How does an antibody grip a small protein whose surface mixes oily side chains with charged ones? Burying the first kind is favorable, while burying the second costs energy unless a partner replaces the lost water. Our target is a Kazal-like domain-containing protein from Neopterygii, and our binder is an antibody Fv. Every structure and binding outcome here is computed, not measured.

Target: MWNFTQLTFVLLSVAVLARGASLPDGTTEADCSQYSMPMCPRNYEPVCGSDGTSYSNECMLCFENMEQKSDVHIRRKGEC

Starting design: VH: QITLKESGPTLVKPTQTLTLTCTFSGFSLPISLISASWIRQPPGKALEWLASINYENEKYYNPSLKSRLTVTKDTSKNQVVLTMTNMDPVDTATYYCARESPYFFRYWGQGTLVTVSS VL: DIQMTQSPSSLSTSVGDRVTITCRASQDIDIFVAWYQQKPGKAPKLLIYDAVSLVSGVASRFSGSGSGTDFTFTISSLQPEDVATYFCQQSYDPRATFGQGTKLEIK

Co-folded model of the target and the binder:
């Protein structure tokens, strides 16, 4: 049986993990582990990278990071 | 620094087989996981795609040239190789290799001019 | 085979002018068009992929639009360094095909 404190801690831990990493500058890390690199889906769901580039989707940002050995984060959803 | 460099003969005679090599450097991924393409451009004319070999080792060829083309990877040398048989003066062109992402070309070699003359 | 019909074949205009180049695909290719710039003696340079996506480091005066069969490439304010030949390319099919090119010059 879980008390209120244990349930609150578990829910907070799950919420943090489900939202992805937030960074001090207000950007978030892309969730690149969900993609089978180098294959990306060809959907258009743009993200604005911390480098000022609009990527056609999150997977393409992840692919460029891997290929360029760069660390571009997501500034916001949508085009820059 | 990501680079591609084409190498091979710059002059071939009609009926000979052309072999071009593209050497990849500066990429994080091994050549076995990189999709590569060969594109040519006759002087003053449009670009013509020749062949591609993808990260799953699937090969695609220009239908009008398919019987003359072979593309392979040499993972030990970090290279992609194009072979084109039965060369003709109309095949005189600058030959480029390029990295494919997917089906468009982000990185290009400087190109090599191949002249086919009797 | 997917044919890409590019127009105009050449264009001469002034610094600061808006430049528009079009491509028409022989079939519906969704958004899968790329645009390249090529200067004499140089390899093509990718500017735009998937109709609208600007490559990192490419100037913001370059843009693309369109879907289906009709695609447009735009330079909002022509600069002297933009003198080049421009190509569209369908990236829908693994067997790439290119437009015939548009030679851009300054008056």

Numbering runs sequentially along each chain, without an antibody scheme. Binder residues carry VH or VL, and all others are the target's. Each variant is built on the best design so far, the reference, and compared with it.

Q: The starting design has no reliably placed complex, so its contacts are unknown. How does binding shift, if at all, with VH R99->Y in CDR-H3 and VL D50->Y in CDR-L2?

A: Predicted binding shifts downward. The placement remains uncertain, so contacts cannot explain why, and neither substitution can be singled out.

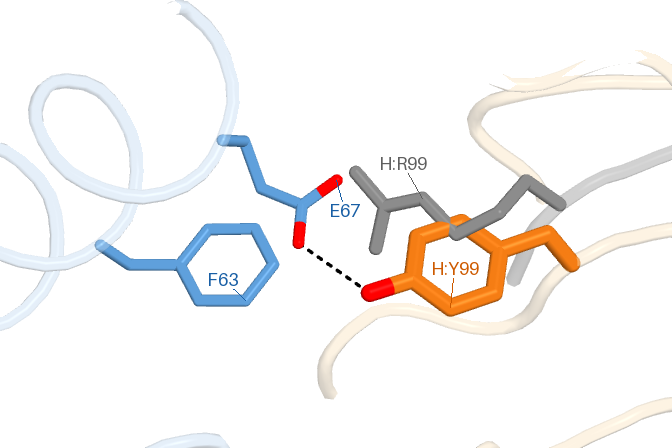
VH R99->Y with target F63 and E67, showing the old side chain in gray, the new one in orange and target residues in blue. Each close-up shows one of several predicted models, with close polar atoms joined by dashes; the description keeps to bonds found in a majority of the models.

Q: Still without contacts to guide us, where does VH P102->N in CDR-H3 stand?

A: Level with the reference, by prediction. This variant also finds no convincing position on the target, and we keep the starting design.

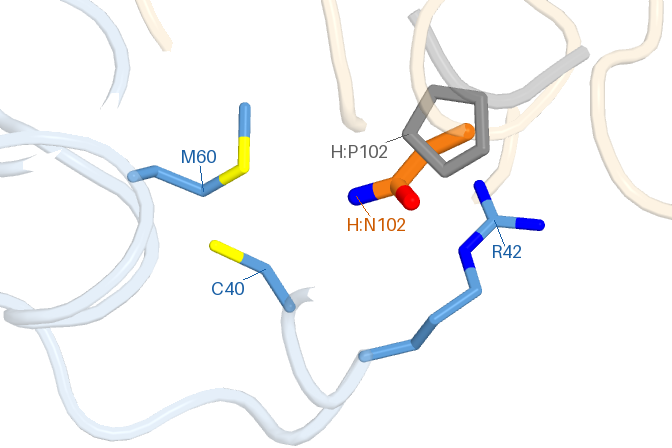
VH P102->N with target C40, R42 and M60.

Q: VL V52 in CDR-L2 likewise has no known partner. Is VL V52->R better, worse or a tie?

A: Far better in the prediction, and it becomes the reference. The arginine lies against Y44 and forms a salt bridge with E79. Its reach and charge probably help settle the binder in one orientation.

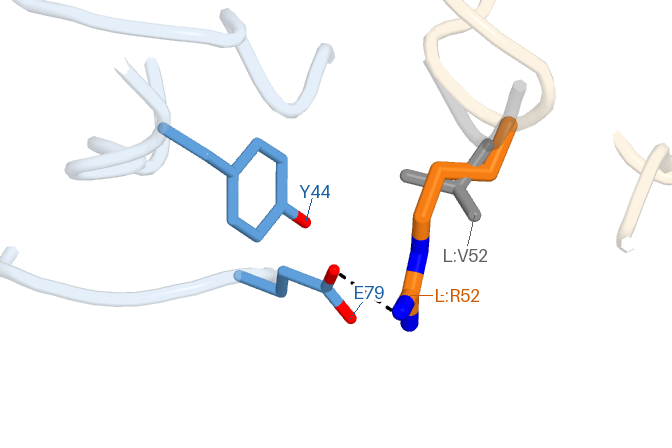
VL V52->R with target Y44 and E79.

Q: Next door, VL S53 only grazes Y44 and S56. What consequence does VL S53->F have?

A: Predicted binding becomes stronger, and we carry it forward. The ring nestles among Y44, P46, S54, Y55, S56 and E79, apparently covering a patch of loop and strand that serine is too small to fill.

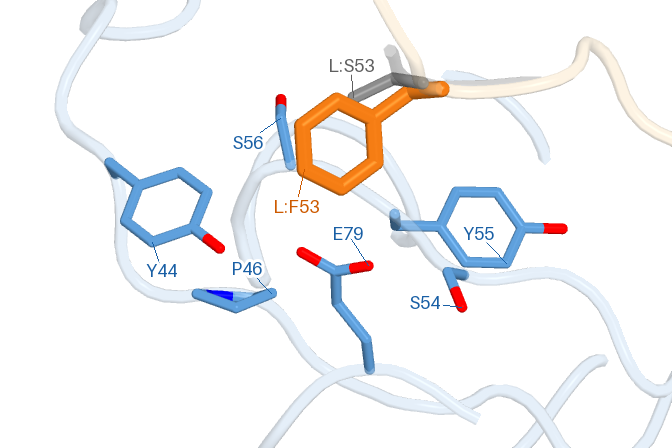
VL S53->F with target Y44, P46, S54, Y55, S56 and E79.

Q: VH S101 in CDR-H3 just brushes F63 on the target's helix. Is VH S101->M likely to strengthen binding?

A: No, it is predicted to be neutral. Methionine reaches M60 and F63, but VH Y107 loses contact with E67, which may offset the gain. The reference stays.

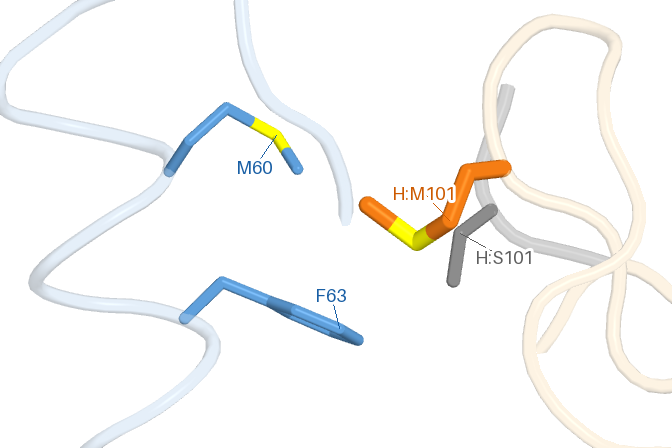
VH S101->M with target M60 and F63.

Q: Take that serine again, along with VH P102, which rests on M39. How does binding shift with VH S101->F and VH P102->N?

A: Modelled binding shifts upward, and both join the reference. The ring fits between the loop from M37 to C40 and the helix residues M60 and F63. The asparagine meets C40 and R42, hydrogen bonding to the backbone of C40 and, through its own backbone, to R42. VH R106 also replaces VH R99 against F63.

Nonpolar burial and hydrogen bonding may both contribute. The asparagine's earlier tie comes from a design with no settled placement, so we cannot divide the credit.

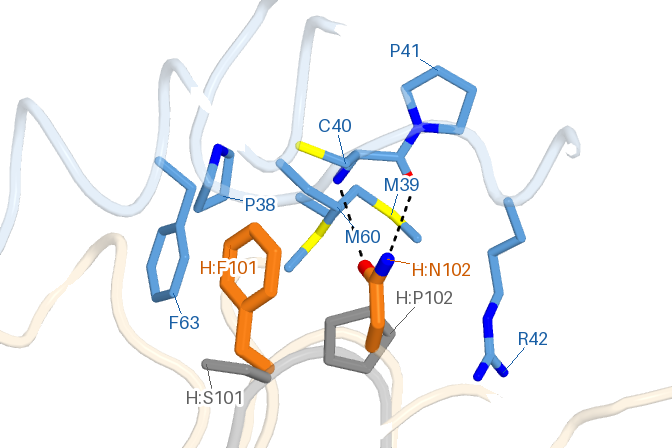
VH S101->F and VH P102->N with target P38 through R42, M60 and F63.

Q: VH Y55 in CDR-H2 leans on P38 and M39, while VL S91 in CDR-L3 hydrogen bonds to R42 through backbone and side chain. Where does VH Y55->F with VL S91->T stand?

A: It is computed to be level with the reference, and is set aside. Both positions keep their contacts, and VH F104 gains M60. The tyrosine hydroxyl seems dispensable, while threonine preserves serine's.

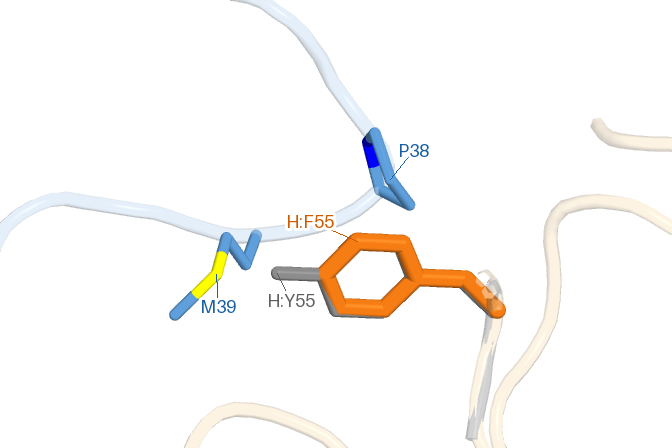
VH Y55->F with target P38 and M39.

Q: VH R106 in CDR-H3 touches F63 and forms a salt bridge with E64. Would you tag VH R106->L better, worse or a tie?

A: Worse, by prediction, so arginine stays. Leucine still meets F63 but cannot pair with E64, a plausible cause. VL S56 gains a backbone hydrogen bond to E64, yet VH L29 and VH F101 leave P38, and VH Y107 loses its bond to Q68.

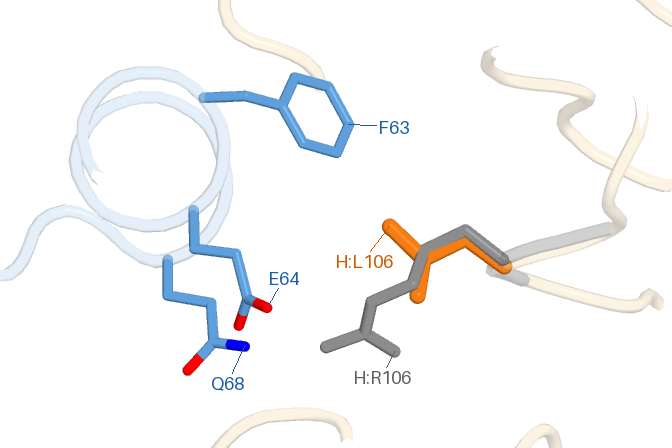
VH R106->L with target F63, E64 and Q68.

Q: VL R52 now hydrogen bonds to Y44 and pairs with E79. What consequence does the reversal, VL R52->V, have?

A: Essentially none is predicted, although valine makes no lasting contact. Presumably the substitutions adopted since now hold the binder in place, so a residue's value depends on its company. The reference keeps arginine.

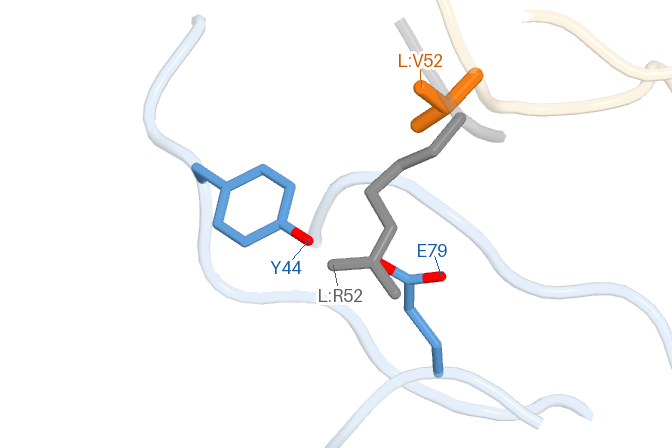
VL R52->V with target Y44 and E79.

Q: VH Y107 in CDR-H3 lies against E67 and hydrogen bonds to Q68, and VL S91 bonds to R42. Is VH Y107->S with VL S91->T likely to strengthen binding?

A: Yes, a gain is predicted, and both are carried forward. The serine has no steady partner and the threonine keeps the R42 bonds, while VH F27 gains E67 and VH F104 gains M60. Removing the bulky tyrosine may let nearby loops settle. Threonine's earlier appearance in a tie points toward the serine, but neither is tested alone.

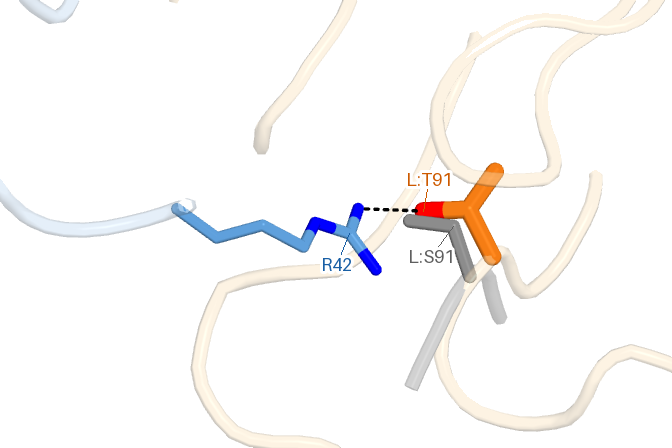
VL S91->T with target R42.

Q: VH Y55 still covers P38 and M39. How does binding shift with VH Y55->W?

A: Predicted binding hardly shifts, so tyrosine remains. The larger ring touches the same residues, suggesting that any of the aromatics tried covers this patch adequately.

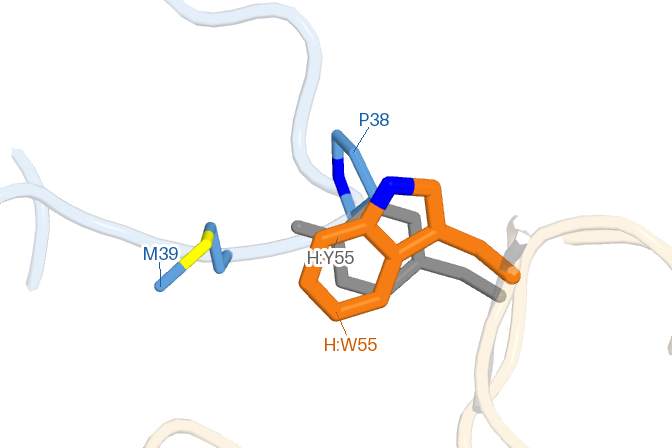
VH Y55->W with target P38 and M39.

Q: VH S28 in CDR-H1 touches M66 and hydrogen bonds to its backbone, while VL R52 engages Y44 and E79. Where does VH S28->P with VL R52->V stand?

A: The prediction puts it level with the reference, which we keep. Proline gives up the hydrogen bond but contacts M66 and E67, perhaps an even trade. Valine again finds no stable partner.

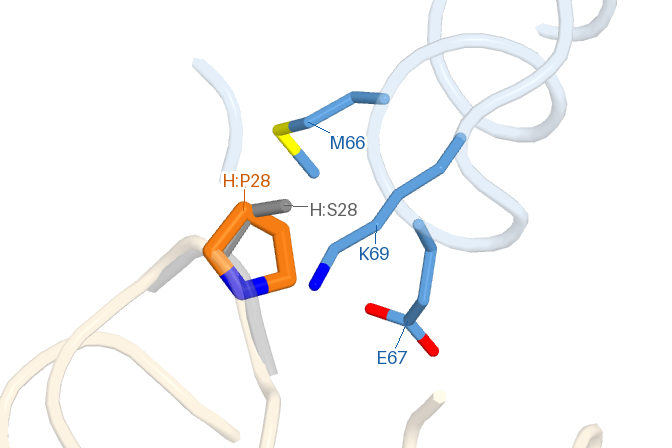
VH S28->P with target M66, E67 and K69.

Q: VH F27 in CDR-H1 rests on E67, and VL F53 fills the patch around Y44 and Y55. Is VH F27->R with VL F53->T better, worse or a tie?

A: Worse, as modelled, and neither is kept. Arginine only skims K69, and threonine skims Y44 and S54 through S56. VH Q1 gains Q68, but VH F101 leaves M37, and hydrogen bonds from VH G26 to K69 and VL Y49 to S56 disappear. Lost aromatic coverage is a likely cause, though either substitution could be responsible.

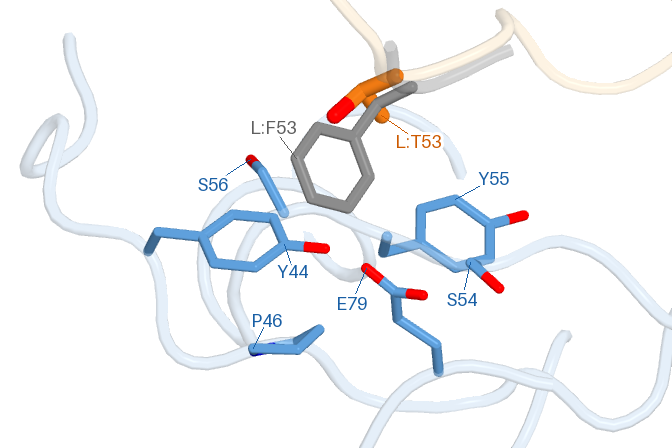
VL F53->T with target Y44, P46, S54, Y55, S56 and E79.

Q: VL Y92 in CDR-L3 scarcely reaches R42, while VL R52 holds Y44 and E79. What consequence does VL R52->T with VL Y92->L have?

A: Computed binding is about unchanged, and the reference stands. Threonine lets go of the target, and leucine stays at the fringe of R42. Neither position appears to bear much load here.

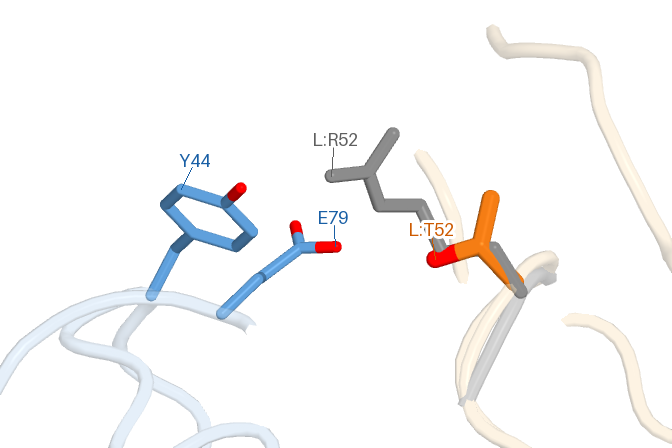
VL R52->T with target Y44 and E79.

Q: VL D50 forms a salt bridge with R42. Is VL D50->E likely to strengthen binding?

A: No, the prediction is neutral, and aspartate stays. The longer acid hydrogen bonds to S56 instead, and VL T91 loses its side-chain bond to R42. The contacts do not readily explain why this costs so little.

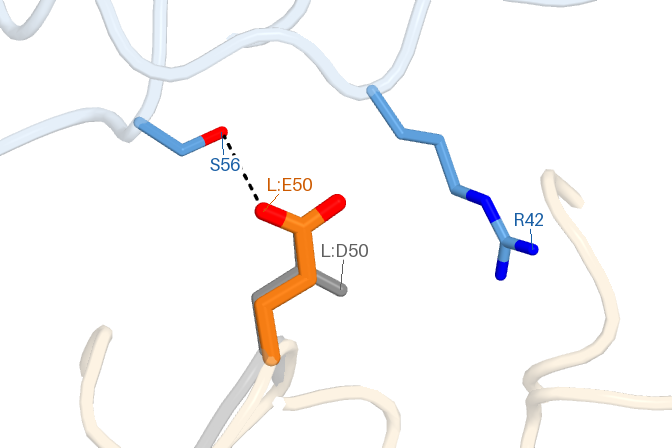
VL D50->E with target R42 and S56.

Q: VH F101 spans M37 through C40, M60 and F63, and VL R52 engages Y44 and E79. How does binding shift with VH F101->R and VL R52->N?

A: Predicted binding shifts sharply downward, and both are rejected. Arginine keeps only P38, M60 and F63, and asparagine holds nothing steadily. VH G26 loses K69, VH F27 loses E67, and VH N102 no longer lies against R42. Since other replacements of VL R52 are tolerated, the likelier culprit is a charge placed among nonpolar residues, though this variant does not isolate it.

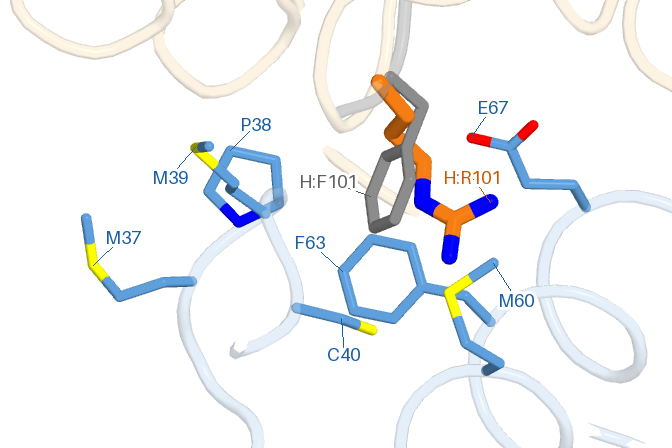
VH F101->R with target M37 through C40, M60, F63 and E67.

The best design overall carries VH S101->F, VH P102->N and VH Y107->S with VL V52->R, VL S53->F and VL S91->T. It is predicted to bind far better than the start, with a confidently modelled interface.

Final design: VH: QITLKESGPTLVKPTQTLTLTCTFSGFSLPISLISASWIRQPPGKALEWLASINYENEKYYNPSLKSRLTVTKDTSKNQVVLTMTNMDPVDTATYYCAREFNYFFRSWGQGTLVTVSS VL: DIQMTQSPSSLSTSVGDRVTITCRASQDIDIFVAWYQQKPGKAPKLLIYDARFLVSGVASRFSGSGSGTDFTFTISSLQPEDVATYFCQQTYDPRATFGQGTKLEIK

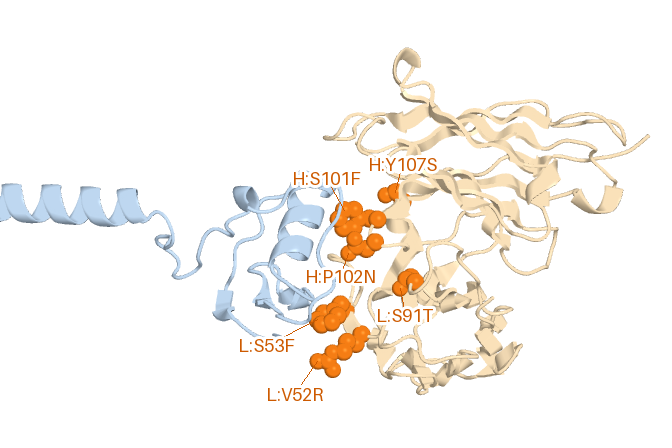
The final complex, with the target pale blue, the binder pale orange and side chains that differ from the start as orange spheres.

What, then, does this target want? The predictions favor an aromatic ring at VH 101, between the methionine-rich loop and the helix, and another at VL 53, beside Y44 and the strand. Around these they favor polar partners: arginine at VH 106 for E64 and, alongside VH F101, asparagine at VH 102 for the C40 backbone. In the preferred design VH R99 pairs with E67, VL D50 and VL T91 hold R42, and VH 107 is small.

Arginine at VL 52 is favored strongly in the starting design but becomes replaceable later, and VH 55 accepts different aromatics. The predictions argue against leucine at VH 106. On the evidence of paired substitutions, they also discourage a positive charge at VH 101, polar replacements for both VH F27 and VL F53, and tyrosines in place of both VH R99 and VL D50.